Designing an antibody Fv against 5'-methylthioadenosine phosphorylase

The target is 5'-methylthioadenosine phosphorylase from Alphaproteobacteria, possibly a single domain of it. The site is a helical surface with adjoining loops.

Target sequence: MKRLIFALAATLTTGTAAADGFVMGAGRWTCEQVLTIAAQAEGSEFEQLAGWLMGFWSHATFQRETRFIDIVEDVGGRGIFDATMGECQRAPGDTQLYIVSRSMIENTK

Starting Fv: VH: QVKLQQSGAEFVKAGASVKLSCKTSGYTSTPYFMHWVKQSPGQGLEWIGEIIPYSGTTNYNQKFKGKATLTVDKSSSTAYMHLNSLTSEDSAVYYCTSLRAHSPSWGQGTTVTVSS VL: DIELTQSPLSLPVSLGDQASISCTSSQSLLYGDGLTYLHWYLQKPGQSPKLLIYTESRRASGVPDRFSGSGSGTDFTLKISRVEAADLGIYFCSQGLSDSYTFGGGTKLEIK

Predicted complex (target, then binder):
């Protein structure tokens, strides 16, 4: 999954985009926390992280076109997990996981 | 806290191969992705590739495909880079690094000197 | 690949001067999270690169406030308000936007 460059469109500011919904669970965790948990690769926090990502992307497939669904099927859960860790490793440590995940979904086409 | 300790300098003949190491020390300190960077005299820094220590999955800069091979030994928390068919253009300092945005860890570098 | 072009290649200064280093990207480094993924490193002689500025303008931990970064999507500037001896070395910009990382060619900050 490739990272796309996007002009910050009229959508906005990340704070404004975050106000569009309500985030629960691992999505509120910071990339610093997420990377620490992922590096351990075990435990209930790791399973919560993986489950949150799978659930978030699963919901996105119901909102998107067939090409998006095909990409998600091809990449798979492990691929999405690893790509998300890559985005978190590139992002500032205080970036929340849901911001990373929304950006990845929006840029997947 | 996270320390990346690299193997010592290498002095090798053209055509040979070398295997460099990068050991992570600390309890939970292995980065999710480990990166390798080449620093040539006068040419600056070039990204070689990355490896996920957990799975061994790699991604390479196209320029270094066929030149570099990244591996890990999870039991020793050690990442390796194998460079084959060395030429004088491979003479450089090689770093392992986490390449994080706000708090990257860098190894001390390994100097590779290739002689004819 | 995203190309980063630095200028100048060498910047002679006197201690106490202001210094300004430029980096130009072949494409925008703005990401969908609203951050611009341009970073600045300092490499002192015999040392590994050390992060100074990340995401265009944020200072890394322990970096003095005489270092500042700014930019406009493709054109970026690192400023040092009062150069000290500890600031001498080679400055690199880098981009962390894509899976294929790239670095600028470097700017050597040196005494006149």

All structures here are models, and the effects on binding are computed estimates that no experiment has tested. H: and L: mark the antibody's heavy and light chains, each numbered sequentially; unprefixed residues belong to the target.

At the start, heavy-chain aromatics cover the helical stretch from Arg78 to Gln89, while the light chain surrounds Arg90 and the Pro92 loop. Each trial is built on and compared with the baseline, the best design so far, and only changes that improve it are carried forward.

1. H:R100N, L:D33N and L:L35F come together. The arginine lies against Gln89, the aspartate grazes Ile99 and Ser103, and the leucine rests on Pro92. The combination is predicted to be helpful and becomes the baseline. H:Asn100 keeps Gln89, L:Asn33 still brushes Ser103, and L:Phe35 reaches Thr95 as well as Pro92. The broader ring may cover the loop better, though its effect cannot be separated from the removal of two charges.

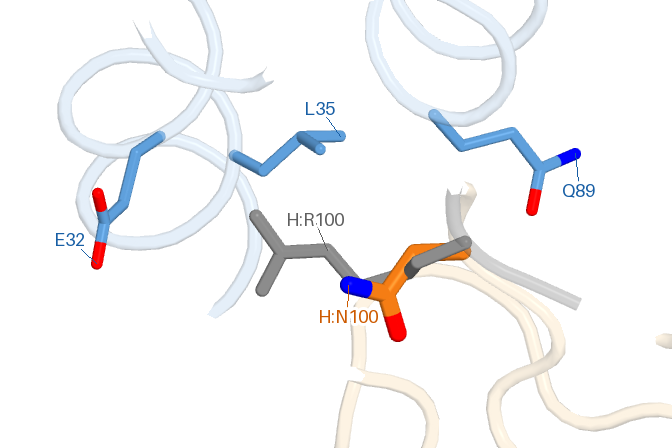
H:R100N is shown with the old side chain gray, the new one orange, and target residues Glu32, Leu35 and Gln89 blue. These views use one predicted model apiece and draw its polar contacts as dashes; the description keeps to bonds found in a majority of the models.

2. L:D99Y replaces a CDR-L3 aspartate that only skims Arg90. It is predicted to be harmless, leaving the baseline as it is. The tyrosine lies against Gly86 and Arg90 and hydrogen-bonds to Glu87, including its backbone. Why these additions bring no gain is unclear.

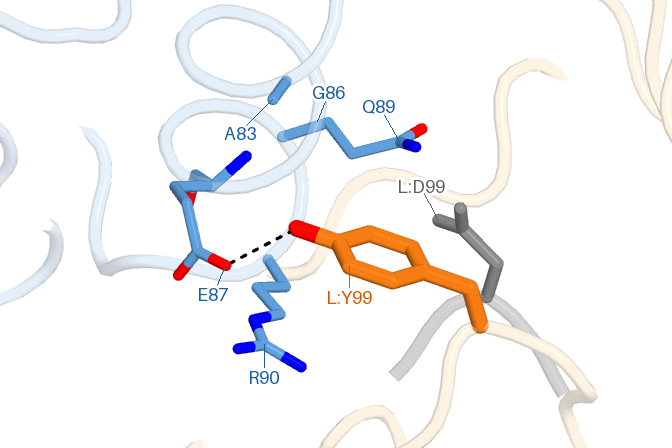
L:D99Y is shown with Gly86, Glu87 and Arg90.

3. L:N33F and L:Y54F alter an asparagine at the edge of Ser103 and a framework tyrosine against Pro92. The predicted effect is neutral. L:Phe33 spreads over Ile99, Arg102 and Ser103, and L:Phe54 keeps Pro92, although L:Arg58 loses it. The tyrosine hydroxyl seems dispensable, as one might expect against a nonpolar proline ring.

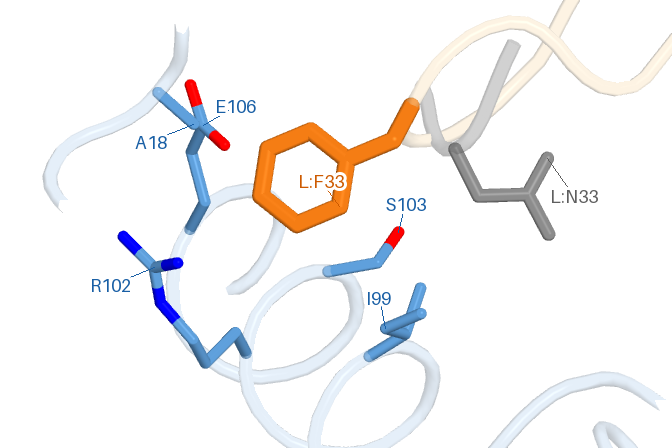
L:N33F is shown with Ile99, Arg102 and Ser103.

4. H:Y32N is paired with L:N33Q. The CDR-H1 tyrosine sits among Ala38, Ala39, Phe81 and Met85 and hydrogen-bonds to Asp82; the asparagine brushes Ser103. This pair is predicted to be very harmful. H:Asn32 reaches only Leu35 and Ala39, and L:Gln33 has no stable partner. New contacts from H:Tyr54 to Phe81 and L:Tyr31 to Asn107 do not compensate. The likeliest cause is that a small amide cannot fill the hydrophobic patch, though neither change is isolated.

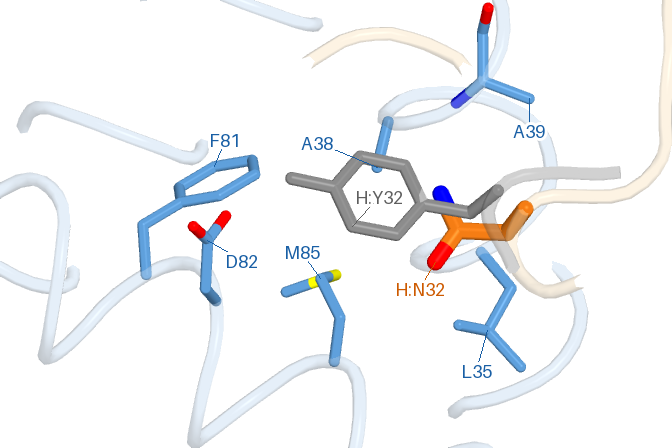
H:Y32N is shown with Leu35, Ala38, Ala39, Phe81, Asp82 and Met85.

5. H:F33I and L:F35Y change two phenylalanines, the first over Met85, Gly86 and Gln89, the second over Pro92 and Thr95. Together they are predicted to be harmless, without gain. The isoleucine gives up Gly86, while the tyrosine keeps its packing and adds a hydrogen bond to Thr95. Either both matter little or a loss offsets a gain.

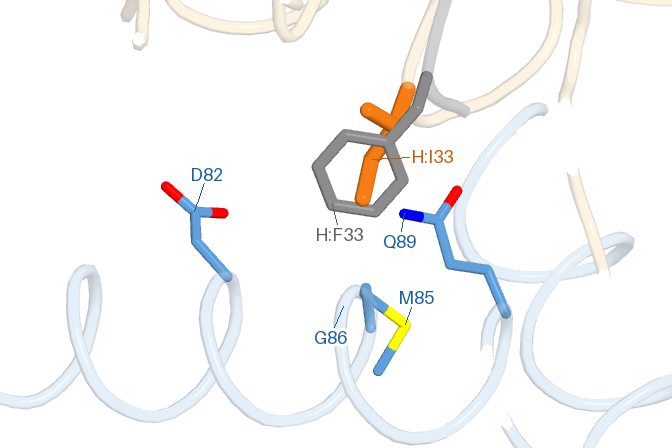
H:F33I is shown with Met85, Gly86 and Gln89.

6. H:S98R lengthens a CDR-H3 serine in glancing contact with Gln89. The prediction is again neutral. The arginine forms a salt bridge with Glu32, while H:Asn100 loses Gln89. The charge pair may only repay that loss and the cost of ordering a long side chain.

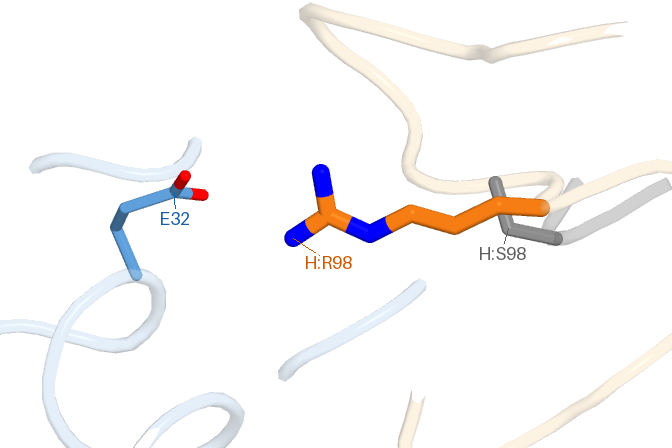
H:S98R is shown with Glu32.

7. H:S55Y and H:N100Y replace a serine hydrogen-bonded to Arg78 and the asparagine against Gln89. They are predicted to be harmless but no improvement. H:Tyr55 leans on Arg78, and H:Tyr100 touches both Leu35 and Gln89. Trading a hydrogen bond for aromatic packing appears to come out even.

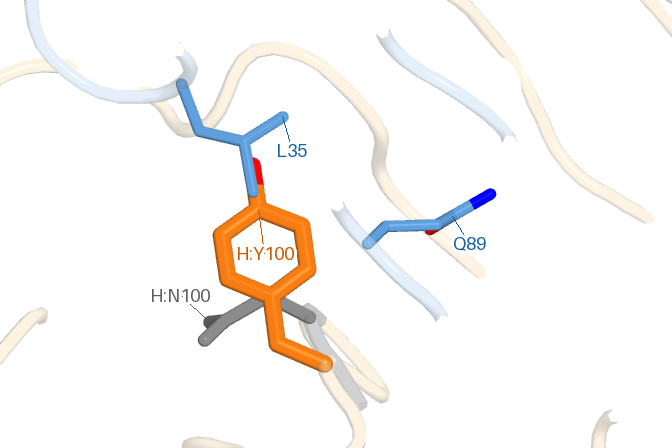
H:N100Y is shown with Leu35 and Gln89.

8. L:T55L changes a CDR-L2 threonine that sits against Pro92. On its own, it is predicted to be harmful. The leucine contacts Ala91 as well as Pro92, and L:Arg58 loses its salt bridge to Asp94. The bulkier side chain probably disturbs how this loop seats, and the broken bridge may be only a symptom.

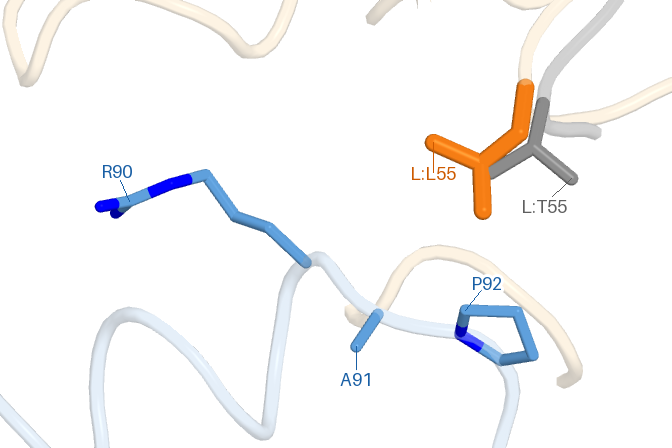
L:T55L is shown with Arg90, Ala91 and Pro92.

9. H:Y32D and H:F33W are combined with L:T55L. They replace the tyrosine between Ala38 and Met85, the phenylalanine along Met85, Gly86 and Gln89, and the threonine on Pro92. The set is predicted to be severely harmful. The model cannot place the antibody reliably, so no new contacts can be read. A carboxylate in a hydrophobic patch near Asp82 is a plausible cause, but the larger ring and the leucine may contribute.

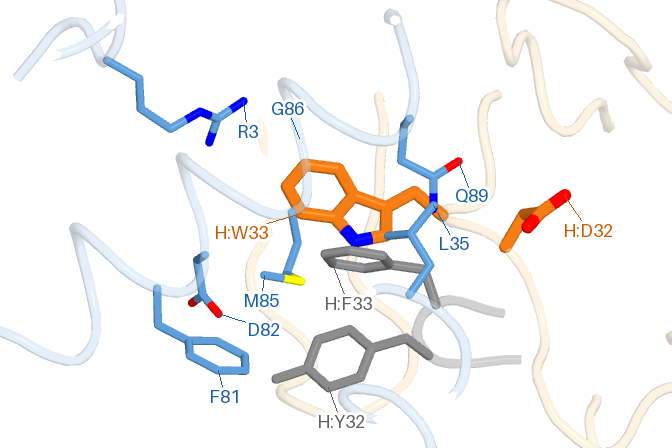
H:F33W and H:Y32D are shown with Phe81, Asp82, Met85 and Gln89.

10. L:R58K replaces the arginine that touches Pro92 and pairs with Asp94. The swap is predicted to be harmless. The lysine merely grazes Pro92 and makes no salt bridge, and H:Asn100 slips off Gln89. This suggests that the bridge adds little, as is common for charge pairs competing with water.

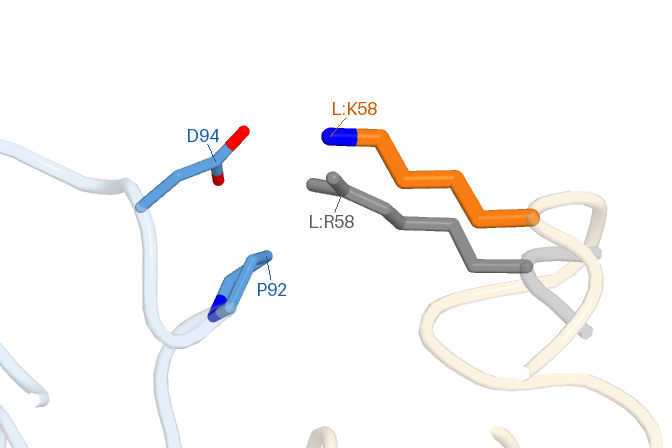
L:R58K is shown with Pro92 and Asp94.

11. H:E50S, L:R58N and L:Y101H are made together. The glutamate lightly contacts Gln89, the arginine meets Pro92 and Asp94, and the tyrosine hydrogen-bonds to Gln89 while lying against Arg90. The predicted effect is harmful. None of the shorter replacements holds a contact with the target. Since trial 10 tolerates losing the salt bridge, the cost more likely arises around Gln89 and Arg90.

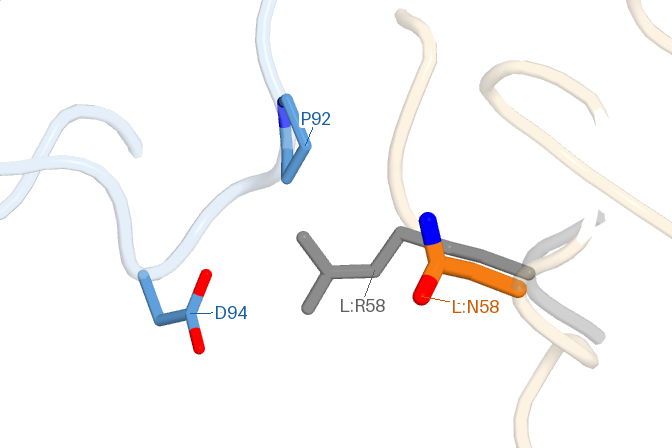
L:R58N is shown with Pro92 and Asp94.

12. H:S29L, H:A101R and L:G32H enlarge three small residues. The serine skims Gln40, the alanine touches Arg90 and makes a backbone-to-backbone hydrogen bond with Gln89, and the glycine brushes Ser103 and Asn107. This trio is predicted to be harmful. L:His32 packs and hydrogen-bonds with Ser103 and Asn107, but H:Leu29 finds no partner and H:Arg101 loses the backbone bond. H:Tyr32 also lets go of Ala38, Phe81 and Asp82. Perhaps the added bulk shifts the antibody, sacrificing central contacts for peripheral ones.

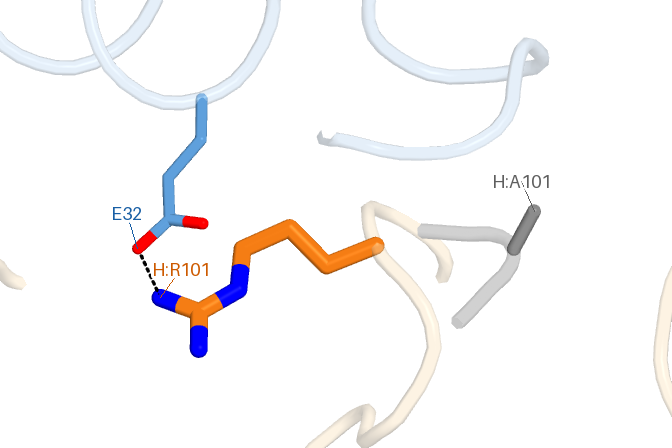
H:A101R is shown with Glu32, with the old binder superposed on the new pose.

13. L:R58E reverses the charge of the arginine at Pro92 and Asp94. The reversal is predicted to be harmless. The glutamate makes no lasting contact, which supports the inference that the Asp94 bridge is optional and that trial 11 suffers mainly from its other changes.

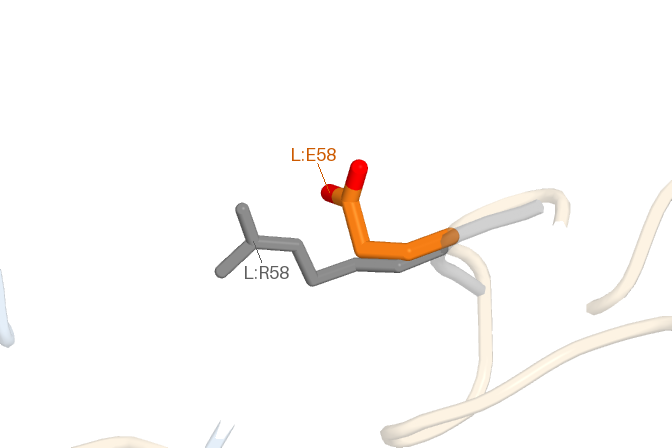
L:R58E is shown with the old binder superposed on the new pose and no target residue near enough to draw.

14. H:Y32M and H:F33S replace both CDR-H1 rings, which together cover Ala38, Ala39 and the helix from Phe81 to Gln89. The prediction is strongly harmful. Each new residue only just reaches Gln89, H:Tyr54 leaves Ala41, and L:Tyr101 loses its bond to Gln89. A flexible methionine and a small serine apparently cannot reproduce the broad, rigid surface that seats the heavy chain.

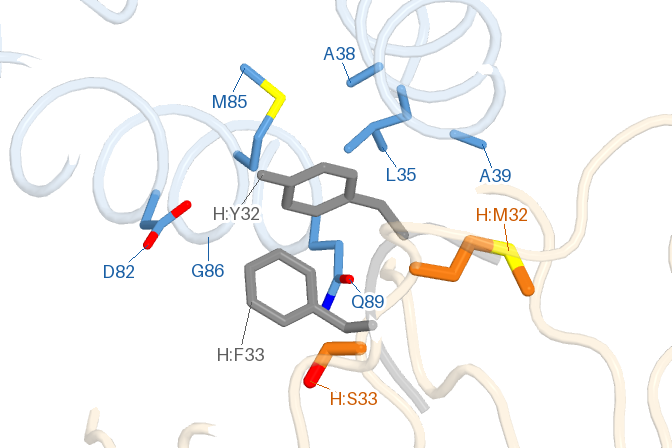
H:Y32M and H:F33S are shown with Ala38, Ala39, Asp82, Met85 and Gln89.

15. H:Y32W, H:Y54F and L:T55S alter the tyrosine bonded to Asp82, the CDR-H2 tyrosine on Ala41 and Arg78, and the threonine on Pro92. Collectively they are predicted to be harmful. The tryptophan keeps the hydrophobic contacts but lacks the Asp82 bond, the phenylalanine loses Arg78, and the serine scarcely reaches Pro92. Any of these losses could be responsible.

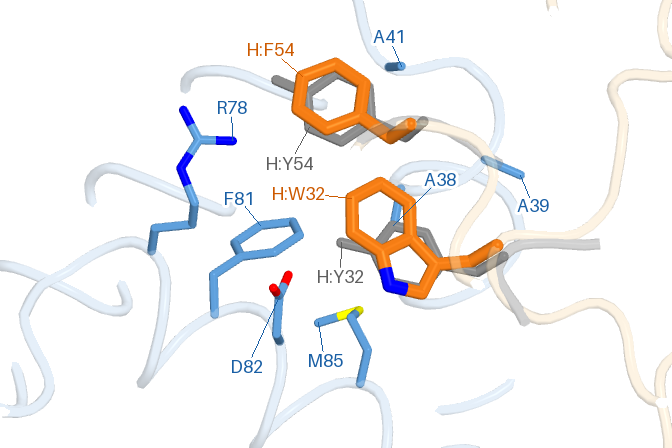
H:Y32W and H:Y54F are shown with Ala41, Arg78, Phe81, Asp82 and Met85.

16. L:G96S changes a CDR-L3 glycine whose backbone hydrogen-bonds to Arg90. It is predicted to be helpful and joins the baseline. The serine preserves that bond and adds packing against Arg90. A small side chain probably fills spare room there, and may also steady the loop.

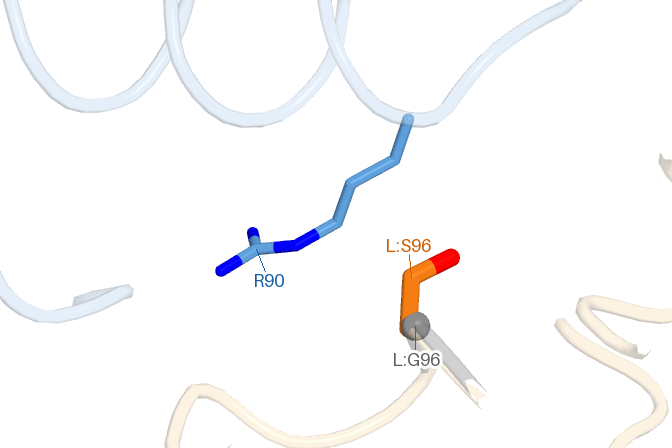
L:G96S is shown with Arg90, with the old binder superposed on the new pose.

17. H:P53T and H:H102D replace a proline with no regular target contact and a histidine that rests on Gly93 and bonds to its backbone. The pair is predicted to be helpful, and both are kept. The threonine remains out of contact, the aspartate retains the hydrogen bond without the packing, and H:Asn100 loses Gln89. These contacts do not explain the gain; a carboxylate may suit the backbone amide better, or CDR-H2 may relax without its proline.

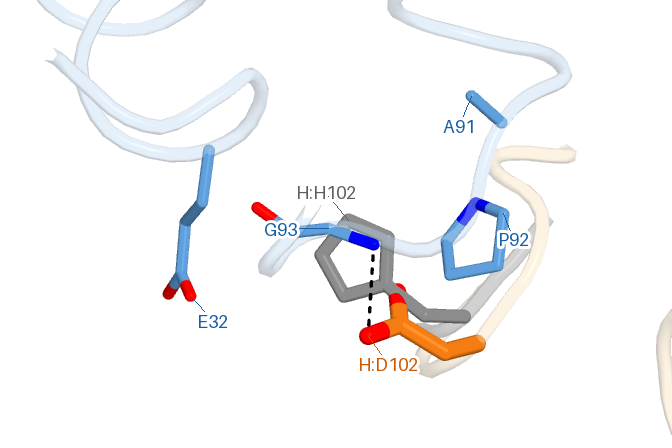
H:H102D is shown with Ala91, Pro92 and Gly93.

The best design is that of trial 17, carrying H:P53T, H:R100N, H:H102D, L:D33N, L:L35F and L:G96S. It is predicted to be far better than the start.

Final Fv: VH: QVKLQQSGAEFVKAGASVKLSCKTSGYTSTPYFMHWVKQSPGQGLEWIGEIITYSGTTNYNQKFKGKATLTVDKSSSTAYMHLNSLTSEDSAVYYCTSLNADSPSWGQGTTVTVSS VL: DIELTQSPLSLPVSLGDQASISCTSSQSLLYGNGFTYLHWYLQKPGQSPKLLIYTESRRASGVPDRFSGSGSGTDFTLKISRVEAADLGIYFCSQSLSDSYTFGGGTKLEIK

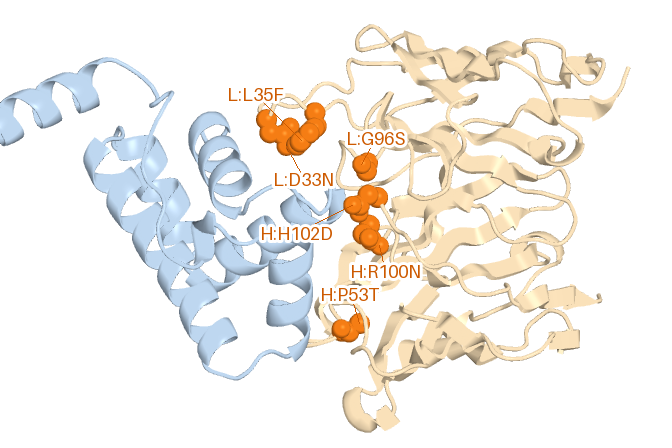
The final complex is shown with the target pale blue, the binder pale orange, and side chains that differ from the start as orange spheres.

Against this target, the predictions favor keeping H:Tyr32, whose ring covers the patch around Ala38, Phe81 and Met85 while its hydroxyl reaches Asp82, with a hydrophobic neighbor such as phenylalanine or isoleucine at H:33. They favor hydrogen bonds to Gln89, supplied in the final model by H:His35, H:Glu50, L:Tyr101 and the backbone of the small H:Ala101. Serine at L:96 suits Arg90 and is the only gain traced to a single change. Around Pro92 and Gly93, the favored arrangement has aromatics at L:35 and L:54, a compact threonine at L:55 and a hydrogen-bonding residue at H:102.

The predictions argue against stripping the CDR-H1 rings, placing leucine at L:55, or combining changes that disturb the bonds to Gln89. Extra contacts at the rim and salt bridges to Glu32 or Asp94 offer little predicted benefit, and are a poor trade for the fit on the central helix.